The target was a bacterial TfoX C-terminal domain-containing protein. Its site combined helices and loops, with basic side chains alongside nonpolar surface.

Target sequence: MKISDMRGLGPKSSERLSAVGIDTAEKLEEIGAVAAYRLLSDAFPDWVSPNALWGMQAALMEIDWRQLPRELKDQLLDELES

Starting antibody Fv: VH: QVQLQQSGPRLVRPSQTLSLTCAISGDSITDEEYAWNWIRQSPSRGLEWLGYTSYYNGVRNDYAVSVKSRITVNPDTSRNQFTLQLNSVTPEDTALYYCARDNEDGALGYWGQGTLVTVSS VL: QSALTQPASVSGSPGQSITISCTGTSSDIGRNEEVSWYQQHPDKAPKVLLYYVSLRPSGVSSRFSGSKSGNTASLTISGLQAEDQADYHCSSGADNEGEVFGGGTKLTVL

Backbone model:
Amino acid sequence: MKISDMRGLGPKSSERLSAVGIDTAEKLEEIGAVAAYRLLSDAFPDWVSPNALWGMQAALMEIDWRQLPRELKDQLLDELES
Amino acid sequence: QVQLQQSGPRLVRPSQTLSLTCAISGDSITDEEYAWNWIRQSPSRGLEWLGYTSYYNGVRNDYAVSVKSRITVNPDTSRNQFTLQLNSVTPEDTALYYCARDNEDGALGYWGQGTLVTVSS
Amino acid sequence: QSALTQPASVSGSPGQSITISCTGTSSDIGRNEEVSWYQQHPDKAPKVLLYYVSLRPSGVSSRFSGSKSGNTASLTISGLQAEDQADYHCSSGADNEGEVFGGGTKLTVL
């Protein structure tokens, strides 16, 4: 399944993820949102904000990123920093 | 470029429903990446977020607690617009009303021109 | 009354740096990275200056910078210019409450 077919991820997300080798939903699910965010941050440091992390995590959970619990956002940031 | 054009009456009587429309160009109301917001501004309260609609596997809404019992924000996909309905208005609802779309980062990056609504008998 | 507290006014001279504070609760500011700043000139809609505490949208001058310490977010404007005279609003994207705004700060450039 293409990244752009995931709810909450569009053509821009698909293009950026593909540039770092994540071109399917299955690959994104396999490595997880935090690892994908690290790859994106390394490749596109001026373009990628924490909202990309929220968007990918929410897409994997099939929810709107605006509905991510604050507690989960904190866990993702803690994981990113470790 | 995304543009938001507001329309609606500028005078509403107490106890009536305030109804405003925001027409979207340069983007689609069904774009699942964005939420479509209403904000108002008054001298006594400053900027006050009222609510949003978004299109994520169907229509999603969230509303400010202060107005949750009186507010509805509805998308109109056929006209690429969204509306604000605020029921049972009082003079306290007199304000400059804005519609806005967020950015990918959640900040409110695109705003309509504003509509000053007066609630008065 | 606003959920976030800002000074009502600040002033500075051209070339100076000024800082505007935005104080809230732990849930609104202290533990929340979704803090934004908006500039509003008279009779205009607000414009995003900063998001996520300190990030600048494309086209926003590097003279605008942001930080957060404890329950207080700060907007700093360096090299103050006449066109910086405007109202400035902070906001927080609180869970379950949606967006909350500060009361606004009027900046006067003397």

Binder residues are marked HC (heavy chain) or LC (light chain) and numbered sequentially along each chain; unmarked residues belong to the target. All structures and outcomes here were predicted by a structural model and, though plausible, remain unverified by experiment.

At the start, R66 lay against HC A35 and HC Y52, formed a salt bridge with HC D102 and hydrogen-bonded to the backbone of HC E33. Further salt bridges joined HC E32 to R7, HC E104 to K12 and R16, and LC E34 to K73. LC Y52 rested on P50 and W54.

## Variant 1: HC position 56

HC Y56→F, in CDR-H2, left predicted binding essentially unchanged. Phenylalanine kept the ring's contacts with R7, G8 and E62 through D64 but lost the hydrogen bond to the I63 backbone, while LC R31 gained a salt bridge with D74. The hydroxyl appeared dispensable, but the starting design remained the parent, the running best on which each variant was built.

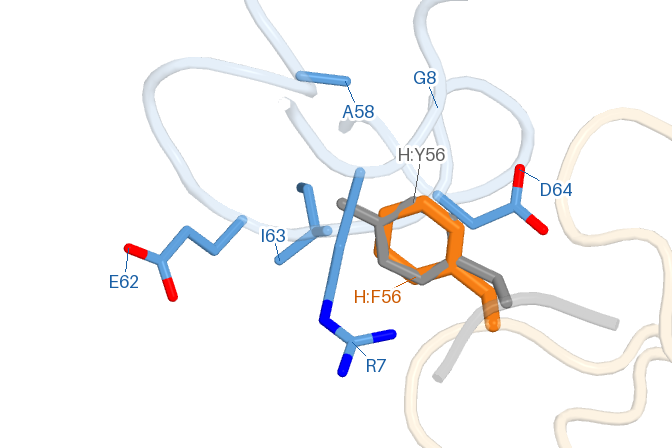
HC Y56→F, with the old side chain gray, the new one orange and target residues, including R7, I63 and D64, blue. Each close-up shows one of several predicted models, with close polar atoms joined by dashes; a bond that most other predictions lack is treated as absent in the text.

## Variant 2: LC position 32

LC N32→Y, in CDR-L1, was inferior by the score and was dropped. Asparagine had lain against R70, whereas the variant could not be placed reliably. The larger ring may have been awkward in this parent, but no modelled contact established a cause.

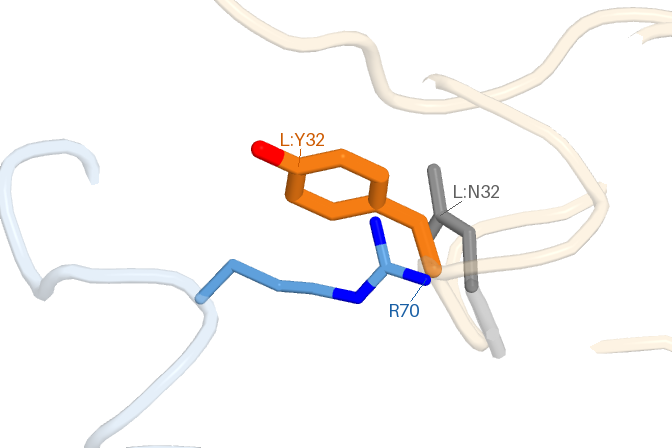
LC N32→Y beside R70, superimposed on the parent's pose.

## Variant 3: HC positions 35 and 102

Together, HC A35→D and HC D102→S reduced predicted binding, and neither was kept. Both original residues met R66, alanine by packing and aspartate through a salt bridge. The new geometry was uncertain, but a carboxylate in CDR-H1 may have been a poor replacement for the one removed from CDR-H3.

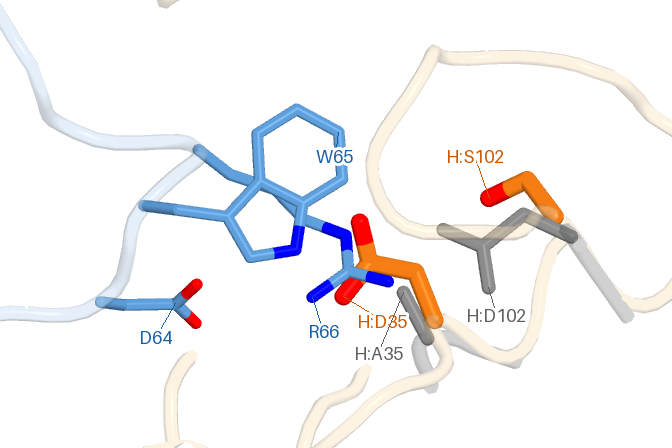
HC A35→D and HC D102→S near D64, W65 and R66, overlaid on the parent's pose.

## Variant 4: HC position 32

With HC E32→D, predicted binding was about the same, and the parent stood. This CDR-H1 glutamate had paired with R7 and hydrogen-bonded to the G8 backbone. Aspartate preserved the charge on a shorter arm, which perhaps sufficed, although its contacts could not be assigned.

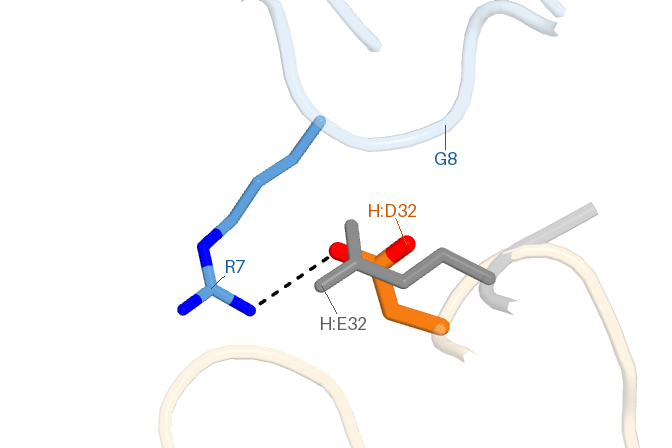
HC E32→D beside R7 and G8.

## Variant 5: LC position 98

LC G98→W improved predicted binding and was carried forward. Glycine in CDR-L3 had made no consistent contact, whereas tryptophan lay against W65 and R66. An indole offers a broad face to both aromatic and guanidinium groups, which probably explained the gain. Elsewhere, LC L55 met S49, while R70 lost its contact with LC D95 and its hydrogen bond to the LC R31 backbone.

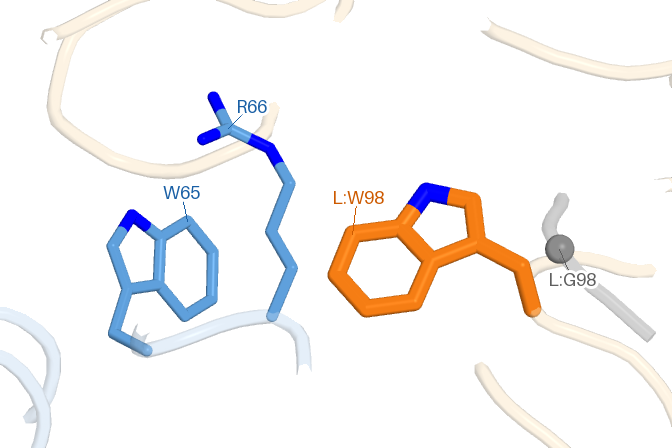
LC G98→W beside W65 and R66.

## Variant 6: HC positions 54 and 102

The combination of HC S54→N and HC D102→Y scored below the parent and was discarded. No dependable structure emerged. Tyrosine could not reproduce the aspartate's salt bridge with R66, a likely cost, though the CDR-H2 change may also have contributed.

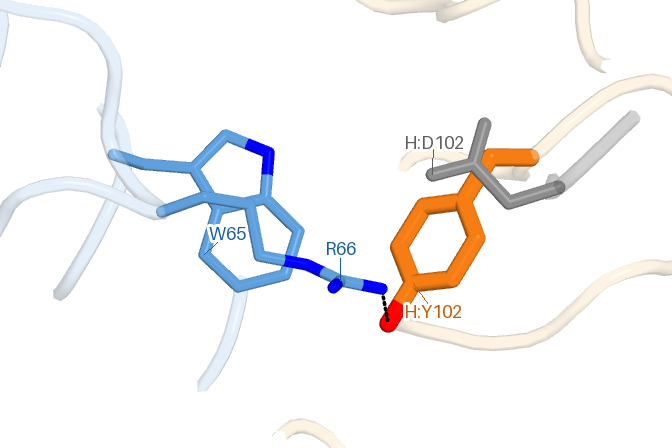
HC D102→Y near W65 and R66.

## Variant 7: HC position 60 and LC position 55

HC R60→I with LC L55→Y was superior by the score and became the parent. In CDR-H2, arginine had only grazed Q67, and isoleucine settled against it. In CDR-L2, leucine had reached S49 alone, while tyrosine spanned V48, S49 and P50. The added packing apparently outweighed a lost hydrogen bond between LC E34 and W54, but neither change could be credited separately.

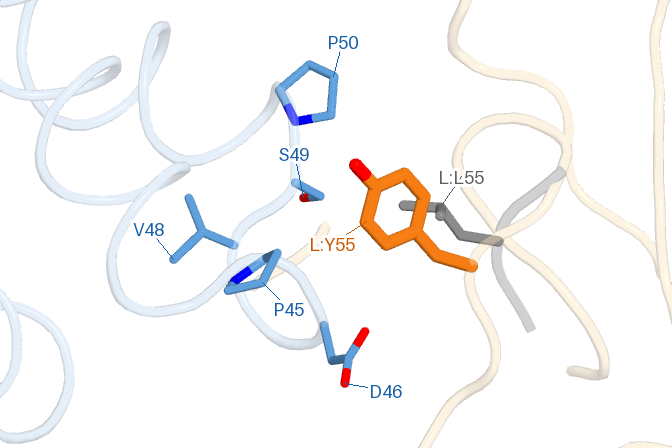
LC L55→Y with target residues including V48, S49 and P50.

## Variant 8: HC positions 33 and 102, LC positions 52 and 55

Predicted binding was greatly reduced by HC E33→K, HC D102→F, LC Y52→V and LC Y55→H, and all were rejected. The heavy-chain changes removed the salt bridge to R66 and put a positive charge near it. The light-chain changes replaced rings that had covered V48 through N51, and removed the side chain that hydrogen-bonded to N51 and W54. With no trustworthy pose, the loss could not be apportioned.

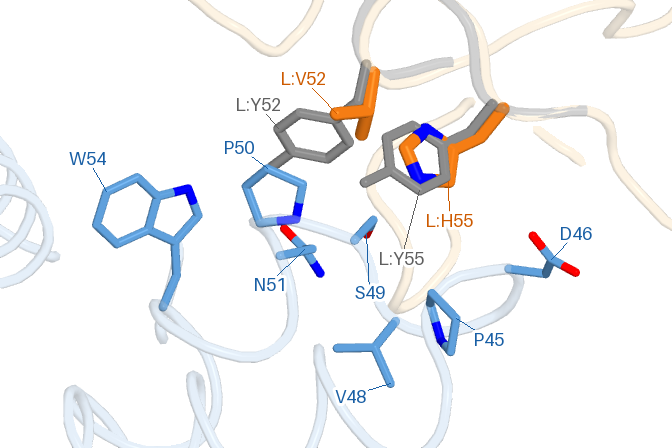
LC Y52→V and LC Y55→H near V48 through N51 and W54, superimposed on the parent's pose.

## Variant 9: LC position 32

On the current parent, LC N32→Y left predicted binding unchanged and was not adopted. It exchanged asparagine's hydrogen bond to R70 for ring packing on the same residue, seemingly an even trade. The same change had been unfavorable in variant 2, suggesting that its effect depended on the surrounding interface.

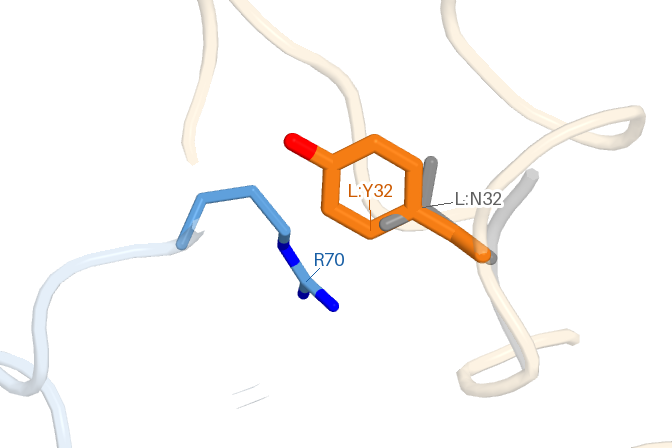
LC N32→Y beside R70.

## Variant 10: LC position 33

LC E33→I greatly improved predicted binding and was retained. The CDR-L1 glutamate had lacked a stable partner, whereas isoleucine fitted against P50, W54 and L77. A branched hydrocarbon probably suited this nonpolar patch because it could cover the surface without burying a charge. LC E34 also regained its hydrogen bond to W54. The gain came despite the loss of HC E32 packing on R7, the HC N57 hydrogen bond to R7 and the HC E104 salt bridge with K12.

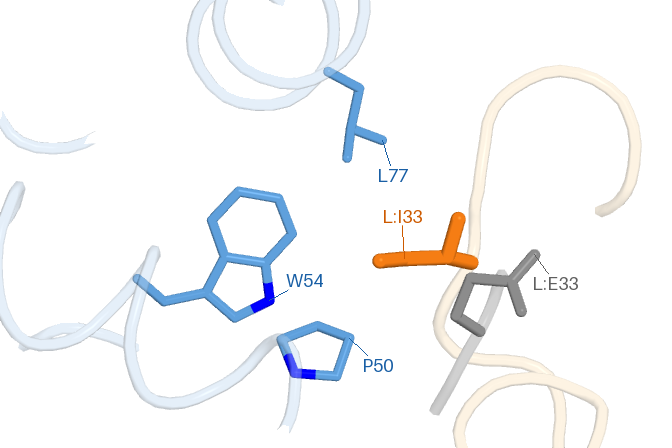
LC E33→I with P50, W54 and L77.

## Variant 11: HC position 54, LC positions 32, 55 and 57

A variant carrying HC S54→F, LC N32→H, LC Y55→F and LC P57→A was superior by the score and replaced the parent. HC S54 by then had no steady contact, while phenylalanine lay against D64 and R66. LC H32 preserved the hydrogen bond and packing with R70, LC F55 reached V48 as well as S49 and P50, and LC position 57 stayed out of steady contact.

Nearby, HC Y56 gained a hydrogen bond to the E62 backbone, HC N57 traded packing on R7 for a hydrogen bond, and HC I60 left Q67. The new heavy-chain ring was a plausible contributor, but was not tested alone.

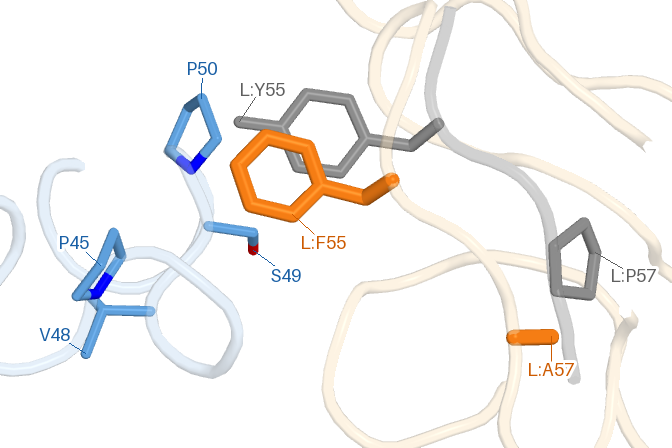
LC Y55→F and LC P57→A with P45, V48, S49 and P50.

## Variant 12: HC position 104 and LC position 52

HC E104→L with LC Y52→D proved far inferior by the score and was set aside. In the parent, the glutamate again paired with K12, and the tyrosine covered P50, N51 and W54 while hydrogen-bonding to N51. The variant's placement was unresolved, but losing an ion pair and bringing a carboxylate to largely nonpolar surface could both have been costly.

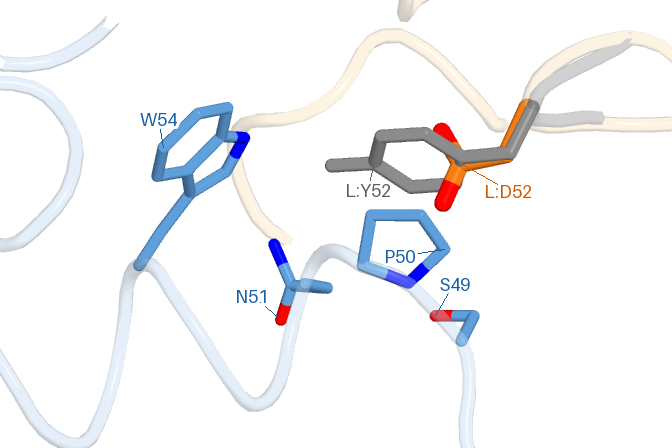
LC Y52→D near P50, N51 and W54, overlaid on the parent's pose.

## Variant 13: LC position 31

LC R31→S made no appreciable difference to predicted binding, so arginine stayed. Serine replaced a close approach of like charges with a hydrogen bond to R70, and the HC E104 backbone gained one to N51. These favorable-looking contacts did not explain the level result.

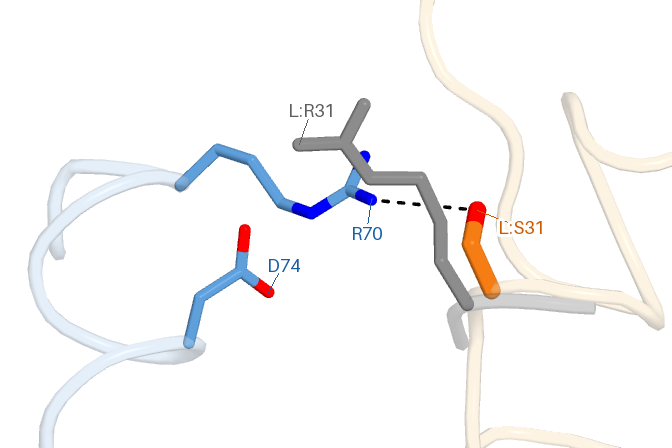
LC R31→S near R70 and D74.

## Variant 14: LC position 52

Predicted binding held steady after LC Y52→F, and the parent was kept. Phenylalanine still covered P50, N51 and W54 but lacked the hydrogen bond to N51, which gained one from the HC E104 backbone. The ring therefore seemed to matter more than its hydroxyl.

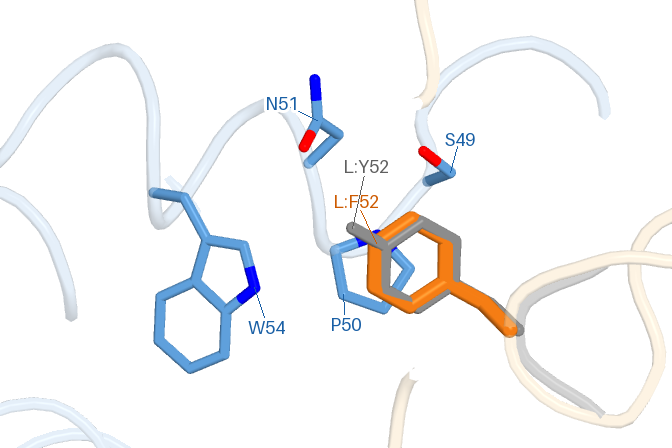
LC Y52→F with S49, P50, N51 and W54.

## Variant 15: HC positions 54 and 105

HC F54→W and HC D105→N together sharply reduced predicted binding and were not retained. Phenylalanine had rested on D64 and R66, while the CDR-H3 aspartate had hydrogen-bonded to S49 and touched N51. The indole may have been too bulky, or the amide a poorer partner for S49; the model gave no reliable arrangement to distinguish these possibilities.

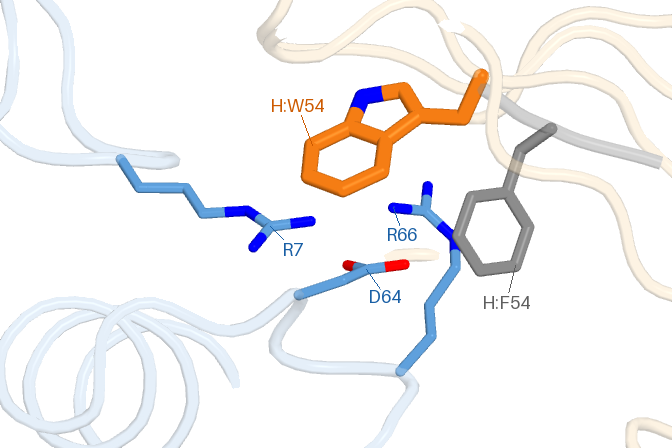
HC F54→W near R7, D64 and R66.

## The resulting design and the target's preferences

Variant 11 was the best overall, far superior to the start by the score. It carried HC S54→F and HC R60→I, together with LC N32→H, LC E33→I, LC L55→F, LC P57→A and LC G98→W, and its interface was predicted with confidence.

Final sequence: VH: QVQLQQSGPRLVRPSQTLSLTCAISGDSITDEEYAWNWIRQSPSRGLEWLGYTFYYNGVINDYAVSVKSRITVNPDTSRNQFTLQLNSVTPEDTALYYCARDNEDGALGYWGQGTLVTVSS VL: QSALTQPASVSGSPGQSITISCTGTSSDIGRHIEVSWYQQHPDKAPKVLLYYVSFRASGVSSRFSGSKSGNTASLTISGLQAEDQADYHCSSGADNEWEVFGGGTKLTVL

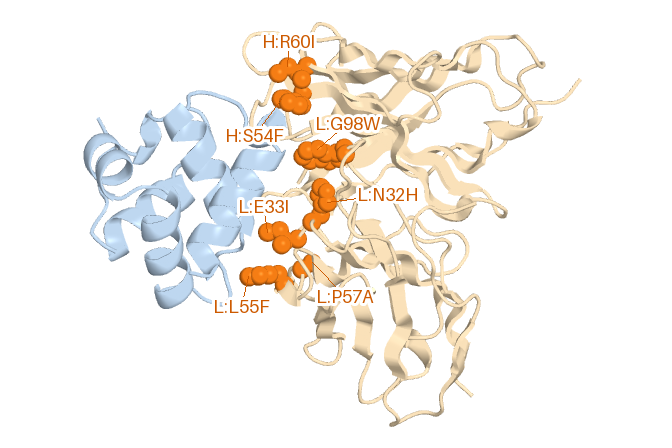
The final complex, with the target pale blue, the binder pale orange and side chains that differ from the start as orange spheres.

The predictions favored nonpolar packing added to an existing set of salt bridges. The clearest cases were a branched aliphatic residue at LC 33, against P50, W54 and L77, and a large aromatic at LC 98, against W65 and R66. Rings at LC 55, over V48 through P50, and HC 54, over D64 and R66, were supported only in combinations. Tyrosine and phenylalanine served about equally at HC 56 and LC 52, while single changes facing R70 brought no gain.

The favored design also kept acids opposite the target's basic residues: HC D102 for R66, HC E104 for K12, HC E32 for R7 and LC E34 for K73. On the evidence of combined changes only, the predictions argued against removing the acid at HC 102 or HC 104, replacing the LC 52 ring with a small or charged side chain, and enlarging HC F54 while neutralizing HC D105.